The target is a xylose isomerase-like TIM barrel domain-containing protein from a Verrucomicrobiota bacterium.

Target sequence: MLDEIAAPHVGYWHDMGHIQIKENLGFLDHAEWLRTIAHRTIGCHMQDVNWPGQDHQPPFLGDMKLEPLTRLLPENCQIVWELSPRLSSEEVIQSRGIWKERFGE

Starting minibinder: LKVLDVFEVKYRPRDDDDDDDDGDDYLRIEIVEDDDGELFAMVEVESDDDPHMTVFSSDSFDTLARLVKRYLRRRYGVDPDEVRFVLDDN

Folding the sequences together gives this model.
Amino acid sequence: MLDEIAAPHVGYWHDMGHIQIKENLGFLDHAEWLRTIAHRTIGCHMQDVNWPGQDHQPPFLGDMKLEPLTRLLPENCQIVWELSPRLSSEEVIQSRGIWKERFGE
Amino acid sequence: LKVLDVFEVKYRPRDDDDDDDDGDDYLRIEIVEDDDGELFAMVEVESDDDPHMTVFSSDSFDTLARLVKRYLRRRYGVDPDEVRFVLDDN
């Protein structure tokens, strides 16, 4: 029954930060990877990265061109933020405000 | 910015990674409200390898609580009945 319902938890979870770091190191093109894997993508661990490898930064407050990459995620993709626990509530809220402005959510 | 709730949830994750043998792991949940009435849940994981914080937001506390409970169940195997917001116990 669950397989016949196309259980949404089966598939690829994209880590936005880890893949960006691989791009920064020259191993792949992040946008091309997202397009290639989109048909298997069910979730995304969302974060920003400060160049070259400081991950878990609040979205839009780091160095990534995050908006075009995020728009490559499938429409049903579950987005879960994964941030540094050292961030202040104010940084997180600022980031959510920019996110809402760009994506309407 | 008002802090409405702060609590911890002990978890014994049902995920298959190997970090459950080192005693208890904890999730710290903080609920805050901004000046516009939007609610945020900051769910902090302390891990030796990959500490991180997950964030949810909603203008509805019932919706926010449901999002947090579903996430904790799916990711960490936490029984939703063990997630008790101070604001909801009344």
């Amino acid at each position: 029954m669950l397989d016949e319902i196309a259980a949404p938890h089966v598939g690829y979870w994209h880590d936005m930060g880890h893949i960006q770091i691989k791009e920064n190191l020259g191993f792949l093109d992040h946008a091309e990877w997202l397009r290639t894997i989109a048909h298997r993508t069910i979730g995304c661990h969302m974060q920003d990265v400060n160049w070259p490898g400081q991950d878990h930064q609040p979205p839009f407050l780091g160095d990534m061109k995050l908006e075009p990459l995020t728009r490559l995620l499938p429409e049903n993709c579950q987005i879960v933020w994964e941030l540094s626990p050292r961030l202040s509530s104010e940084e997180v809220i600022q980031s959510r405000g920019i996110w809402k402005e760009r994506f309407g959510e | 910015l008002k802090v409405l709730d702060v609590f911890e949830v002990k978890y014994r994750p049902r995920d298959d990674d190997d970090d459950d043998d080192d005693g208890d792991d904890y999730l710290r949940i903080e609920i805050v409200e901004d000046d516009d009435g939007e609610l945020f849940a900051m769910v902090e994981v302390e891990s030796d390898d990959d500490p991180h914080m997950t964030v949810f937001s909603s203008d509805s506390f019932d919706t926010l609580a449901r999002l947090v409970k579903r996430y904790l169940r799916r990711r960490y195997g936490v029984d939703p009945d063990e997630v008790r917001f101070v604001l909801d116990d009344n």

None of these binders has been made or assayed, so every structure and effect on binding is a prediction.

## Candidate 1: H52M/Y71V

With H52M/Y71V, the design ranks far worse than the starting sequence, which remains the incumbent. Originally, H52 on the binder's fourth strand rests against target E82, and Y71 on its helix against target V80. The candidate has no reliably modelled binding mode. Removing both rings may weaken packing along this target strand, but the effects of the two substitutions cannot be separated.

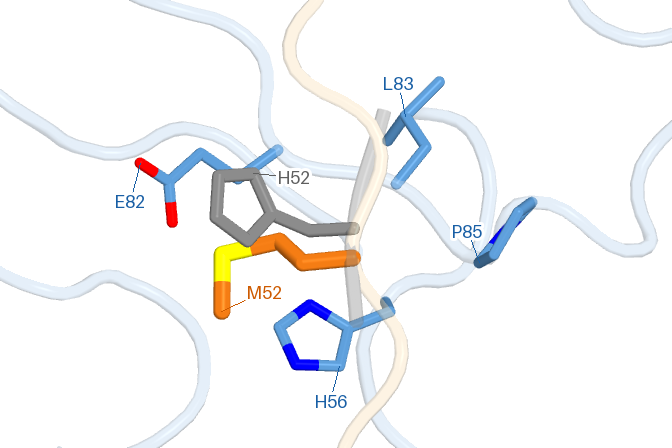
H52M near target H56, E82, L83 and P85, with the old side chain gray, the new one orange and target residues blue. Each close-up shows one of several predicted models, with close polar atoms joined by dashes; the text counts only contacts that most of the models share.

## Candidate 2: F40W

F40W is predicted to diminish binding and is discarded. From the binder's third strand, F40 lies against I93 and R96 of the target helix, whereas the tryptophan variant cannot be placed on the target with confidence. Since both residues are aromatic, the likely difficulty is the larger indole ring in a space that suits phenylalanine.

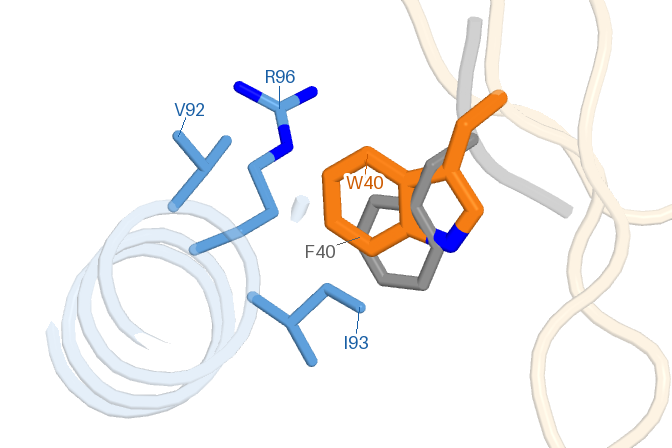
F40W with target V92, I93 and R96.

## Candidate 3: D59Y

Computed binding goes up with D59Y, which becomes the incumbent. The aspartate in this binder loop has no persistent partner, but tyrosine hydrogen-bonds to target K100, plausibly because it reaches farther. Elsewhere, binder E38 gains a salt bridge to target R96, and binder L1 and M53 pack against target S89 and P85, respectively. Binder T54 loses its hydrogen bond to the target W81 backbone. The benefit may therefore extend beyond the tyrosine's own bond.

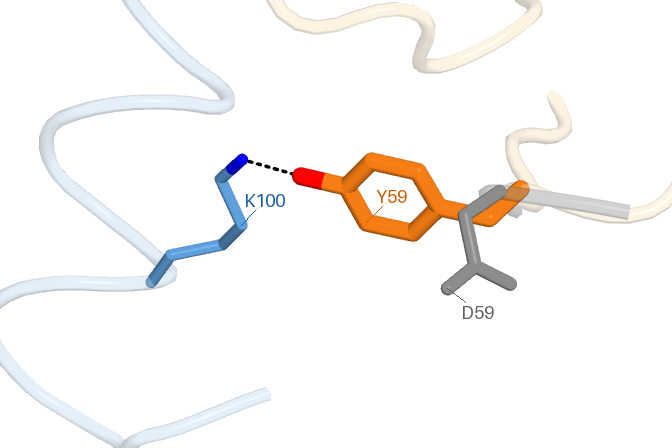
D59Y beside target K100.

## Candidate 4: E38A

The E38A candidate ranks worse and is set aside. In the incumbent, this third-strand glutamate forms salt bridges with target R96 and K100. Alanine makes no lasting contact, suggesting that a negative charge within reach of these basic side chains supports the interface.

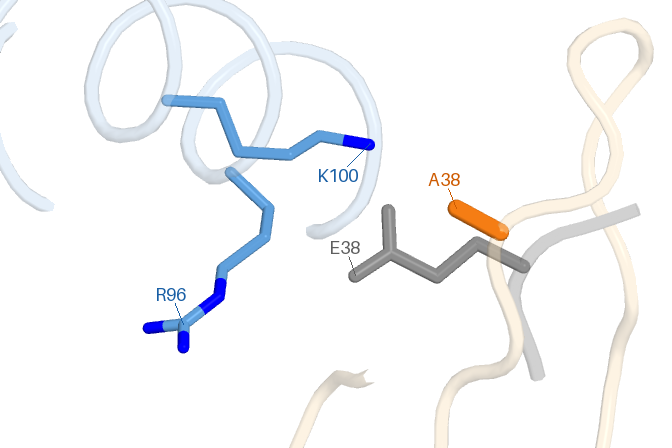
E38A with target R96 and K100.

## Candidate 5: P51I

P51I sharply lowers computed binding, so the proline stays. It lies in the loop before the binder's fourth strand and touches target P85; with isoleucine, no dependable complex emerges. A side chain branched close to the backbone may fit this loop poorly, although the contacts alone do not explain so large an effect.

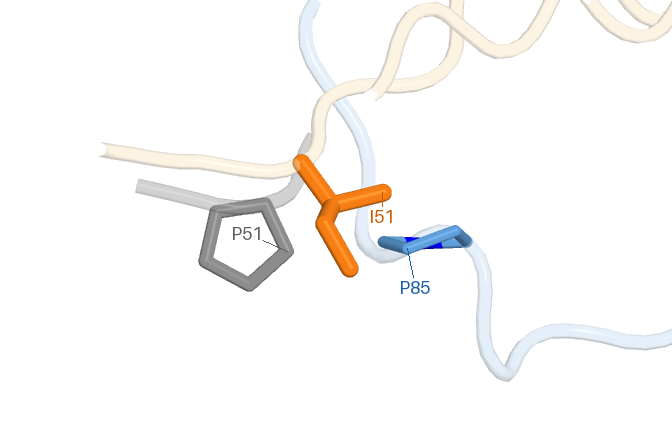
P51I next to target P85.

## Candidate 6: E38Q/R75L

Combining E38Q and R75L is predicted to diminish binding, and neither is kept. Glutamine only grazes target K100 and E105, without the glutamate's salt bridges to R96 and K100. Binder helix position 75 has no stable target contact before or after. Binder M42 gains packing on target I93 as binder D34 loses it, and hydrogen bonding to the target W81 backbone shifts from binder V55 to T54. Together with E38A, the result points to the missing charge, though R75L may contribute.

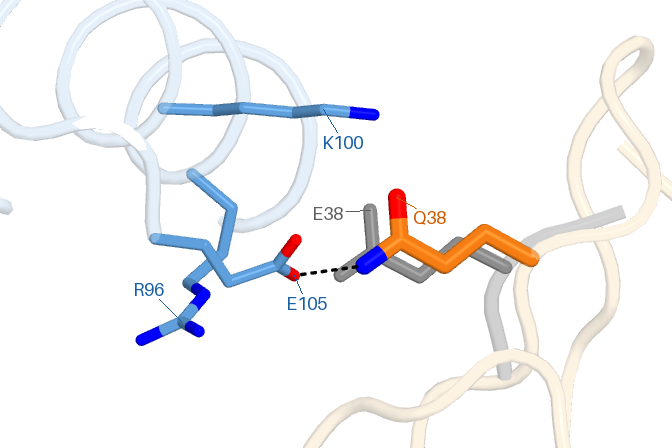
E38Q among target R96, K100 and E105.

## Candidate 7: E30M/R70V

E30M/R70V leaves the ranking essentially unchanged, and the incumbent stands. On the binder's second strand, glutamate and methionine alike merely brush target S89. In its helix, valine gives up the arginine's faint contact with target Q78. Both positions appear peripheral.

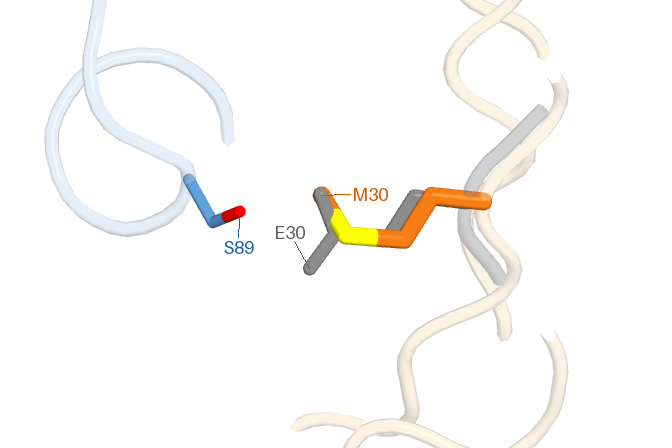
E30M near target S89.

## Candidate 8: V55E/Y59F

Computed binding falls steeply for V55E/Y59F, which is rejected. Binder V55 pairs its backbone with target W81 and packs against W81, L83 and V92, while binder Y59 hydrogen-bonds to target K100. The candidate has no credible modelled placement. Putting a carboxylate among those nonpolar residues is probably costly, but the tyrosine hydroxyl is removed at the same time, so the cause is not isolated.

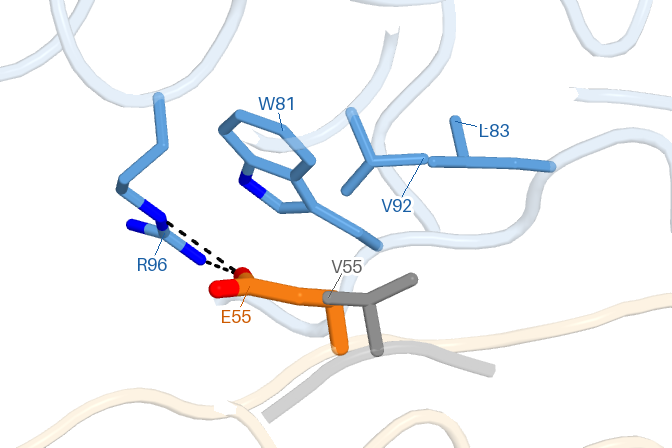
V55E with target W81, L83, V92 and R96.

## Candidate 9: E44Q

E44Q ranks level with the incumbent and is not adopted. Either side chain packs against target P85 from the binder's third strand. This contact seems not to need a charge, as is reasonable for a proline partner.

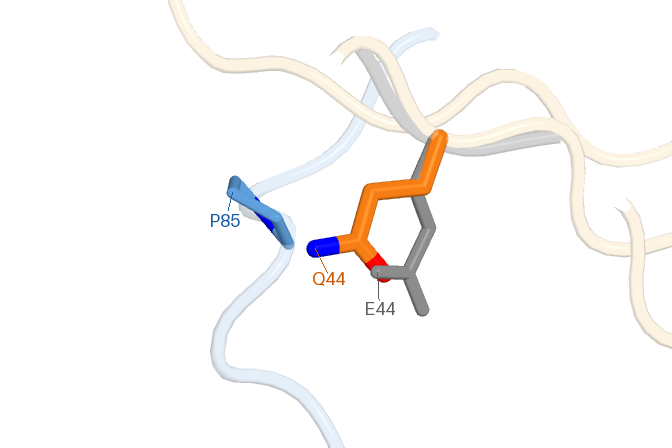
E44Q beside target P85.

## Candidate 10: V32N/E38D

The pair V32N/E38D ranks far worse and is dropped. In the incumbent, second-strand V32 lightly touches target S89 and I93, and binder E38 bridges to target R96 and K100. After substitution, the modelled complex is too uncertain to interpret. Aspartate keeps the charge but may be too short, while asparagine is polar and less suited to a strand than valine. Either or both could be responsible.

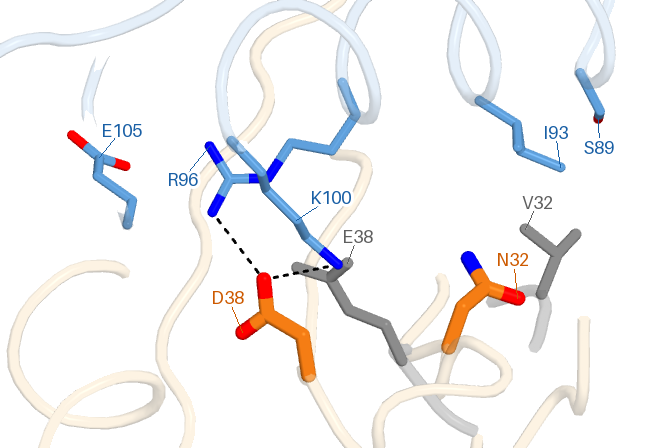
V32N/E38D with target S89, I93, R96, K100 and E105.

## Candidate 11: L1M/D34A

L1M/D34A is predicted to boost binding greatly and joins D59Y in the new incumbent. At the binder's N terminus, methionine retains the leucine's packing on target S89 and I93 and also reaches E90. On the second strand, alanine touches target I93 as aspartate did, but without placing a charge against that hydrophobic side chain. Binder D36 also gains a salt bridge to target K100, and binder F40 gains packing on target V92. The binder seems to sit better on the helix, though neither substitution can be credited alone.

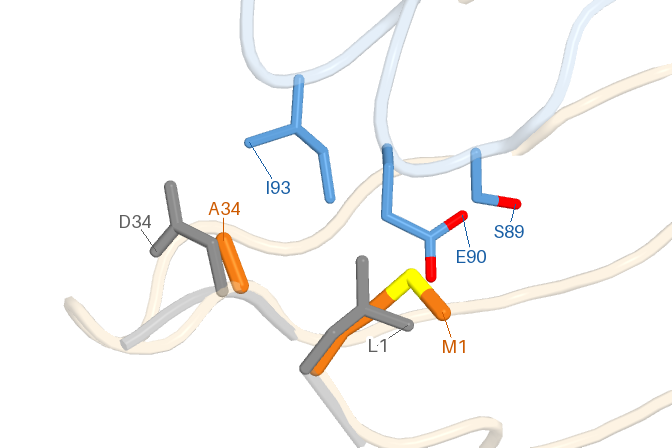
L1M/D34A with target S89, E90 and I93.

## Candidate 12: M1F/R75K

Computed binding holds steady with M1F/R75K, so the incumbent is retained. Phenylalanine covers the same target residues as methionine: S89, E90 and I93. Binder R75 forms a salt bridge with target E82 in this incumbent, and lysine preserves it. Each replacement apparently supplies equivalent chemistry.

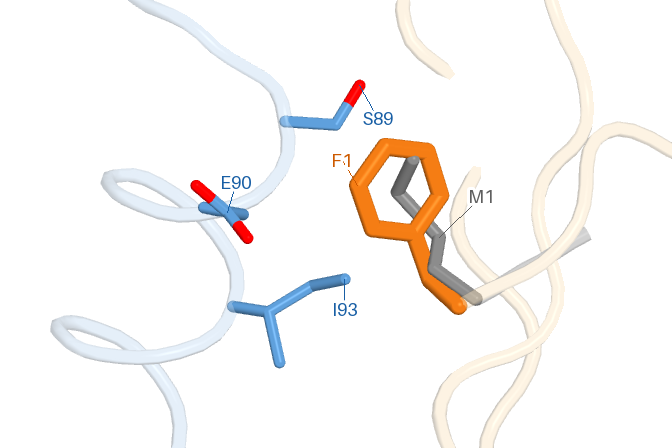
M1F against target S89, E90 and I93.

## Candidate 13: R70Q/Y71R

R70Q/Y71R ranks about the same and is not carried forward. On the binder helix, glutamine loses a marginal contact with target Q78, while R71 turns the tyrosine's slight contact with target E82 into a salt bridge. Binder M53 gains packing on target S84, but binder M42 and H52 lose theirs on target V92 and E82, respectively. These losses may offset the new charge pair.

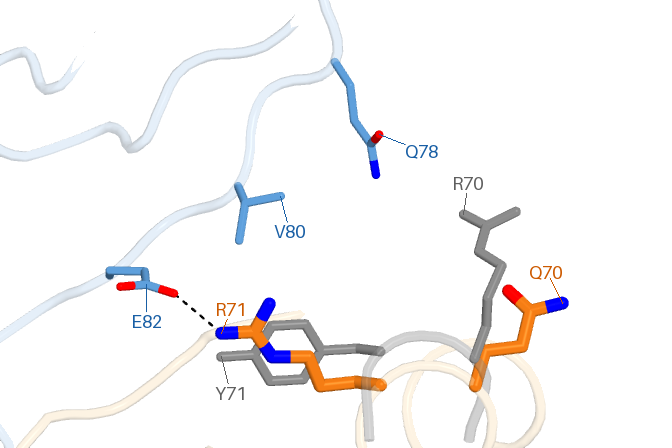
R70Q/Y71R with target Q78, V80 and E82.

## Candidate 14: P51Y/Y59F

No appreciable change in predicted binding follows P51Y/Y59F, and the incumbent stays. Binder P51 now only skims target P85, whereas tyrosine packs on both P85 and R86; binder M53 also picks up target S84. Binder F59, lacking a hydroxyl, loses the hydrogen bond to target K100 and scarcely meets it. Gain and loss may cancel, or both may be small. In this background, neither P51 nor the hydroxyl is indispensable, which makes V55E the likelier cause of the result for candidate 8.

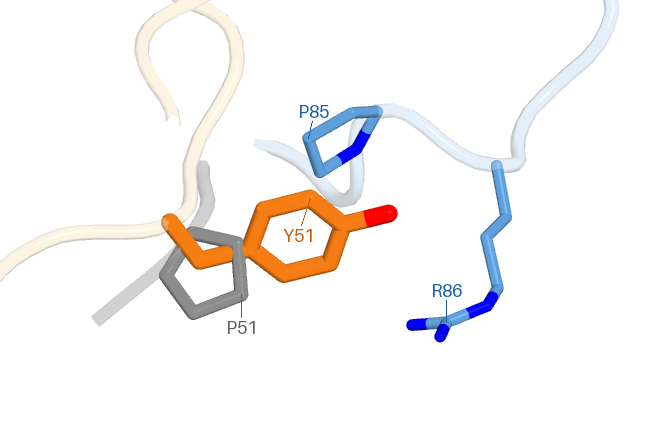
P51Y beside target P85 and R86.

## Candidate 15: F7I/E82R

F7I/E82R has little effect on the ranking and is left out. Position 7 lies on the binder's first strand, and the binder's own E82 in a loop. Neither position engages the target steadily before or after, which probably explains why even a charge reversal is tolerated.

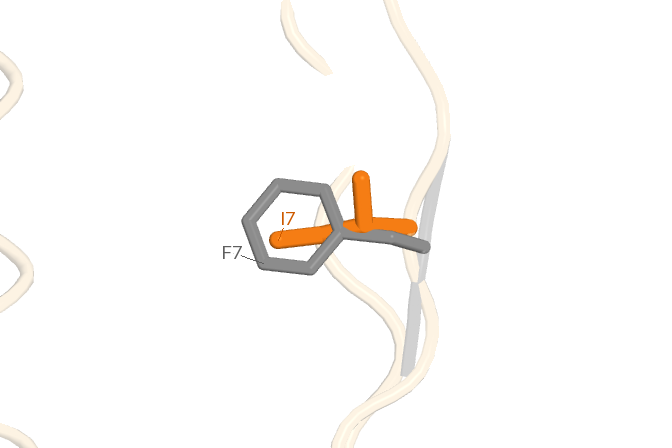
F7I, with no target residue close enough to draw.

## Candidate 16: V32I/R70N

With V32I/R70N, computed binding is much as before, and the incumbent is unchanged. Isoleucine keeps the valine's branched, nonpolar character and its glancing contacts with target S89 and I93. Asparagine loses the arginine's slight touch on target Q78. Target E82 loses both the packing from binder H52 and the salt bridge from binder R75, suggesting that these contribute little.

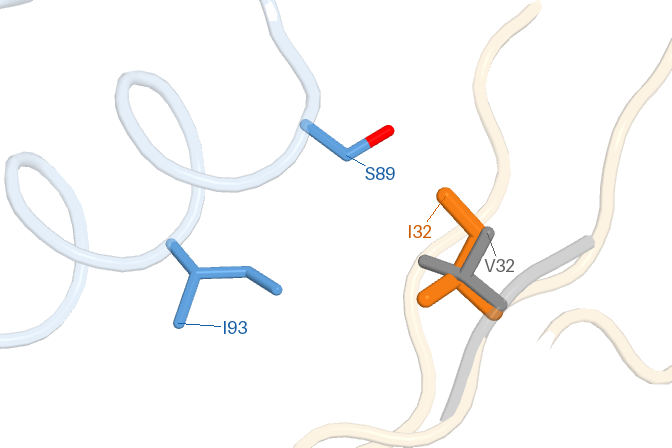
V32I near target S89 and I93.

## Candidate 17: S57F/T63R

S57F/T63R ranks better and becomes the incumbent. On the binder's fourth strand, serine hydrogen-bonds to target R96; phenylalanine instead packs against both W81 and R96. An aromatic ring suits these indole and arginine neighbours, plausibly repaying the lost bond. Binder E38 and M53 add packing on target R96 and S84, respectively, while binder H52 loosens from target E82. Helix position 63 has no sustained target contact with either residue, so S57F is the likelier source of the gain, although it is not examined alone.

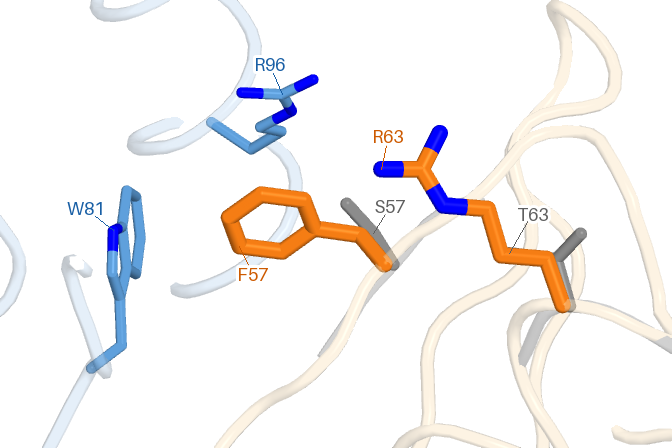
S57F/T63R with target W81 and R96.

## Candidate 18: E44A/H52I

E44A/H52I is predicted neither to boost nor to diminish binding, and is not retained. Binder position 44 makes only slight contact with target P85 as either residue. Binder H52 grazes target E82, L83 and P85, whereas isoleucine packs on H56, E82 and L83, and binder P51 settles against target P85. Additional packing in this region again brings no evident advantage.

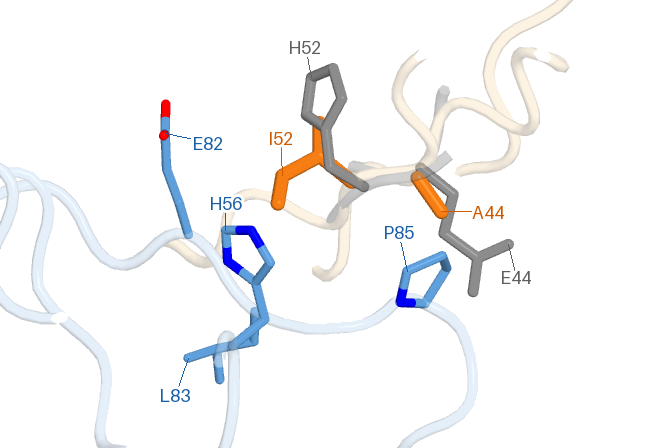
E44A/H52I with target H56, E82, L83 and P85.

## The resulting design

The best design is candidate 17, which carries L1M/D34A/S57F/D59Y/T63R. It ranks far better than the starting minibinder, and its interface is predicted with confidence.

Final sequence: MKVLDVFEVKYRPRDDDDDDDDGDDYLRIEIVEADDGELFAMVEVESDDDPHMTVFFSYSFDRLARLVKRYLRRRYGVDPDEVRFVLDDN

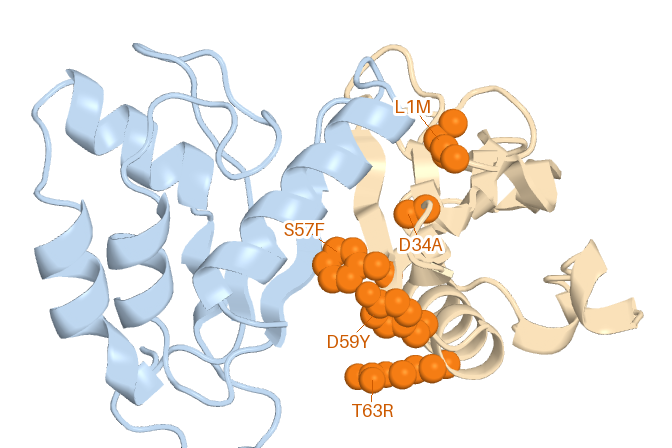
The final complex, with the target pale blue, the binder pale orange and side chains that differ from the start as orange spheres.

## What the target asks of a binder

The predictions favor strand pairing supported by nonpolar packing. Binder M53 and V55 form backbone hydrogen bonds with target L83 and W81, respectively, and their side chains cover target L83, S84, P85 and V92. Binder M1, A34, F40 and M42 meet the target helix around S89, V92 and I93. Methionine or phenylalanine serves at position 1, the favored design has a small uncharged residue at 34, and phenylalanine is preferred to tryptophan at 40.

Around target R96 and K100, the predictions favor acidic and aromatic partners. Glutamate at binder position 38 bridges to both, with binder D36 also pairing with K100. Binder F57 packs on target W81 and R96, and binder Y59 reaches target K100, although its hydroxyl can be spared alongside P51Y.

The changes to avoid are extra bulk at binder position 40, isoleucine at 51, and neutralizing E38. Paired substitutions also argue, less conclusively, against a charge at 55, a shorter acid at 38, asparagine at 32, and H52M combined with Y71V. Binder positions 30, 44 and 70 tolerate the replacements examined, and added contacts near target E82 and P85 bring no net predicted benefit in these candidates.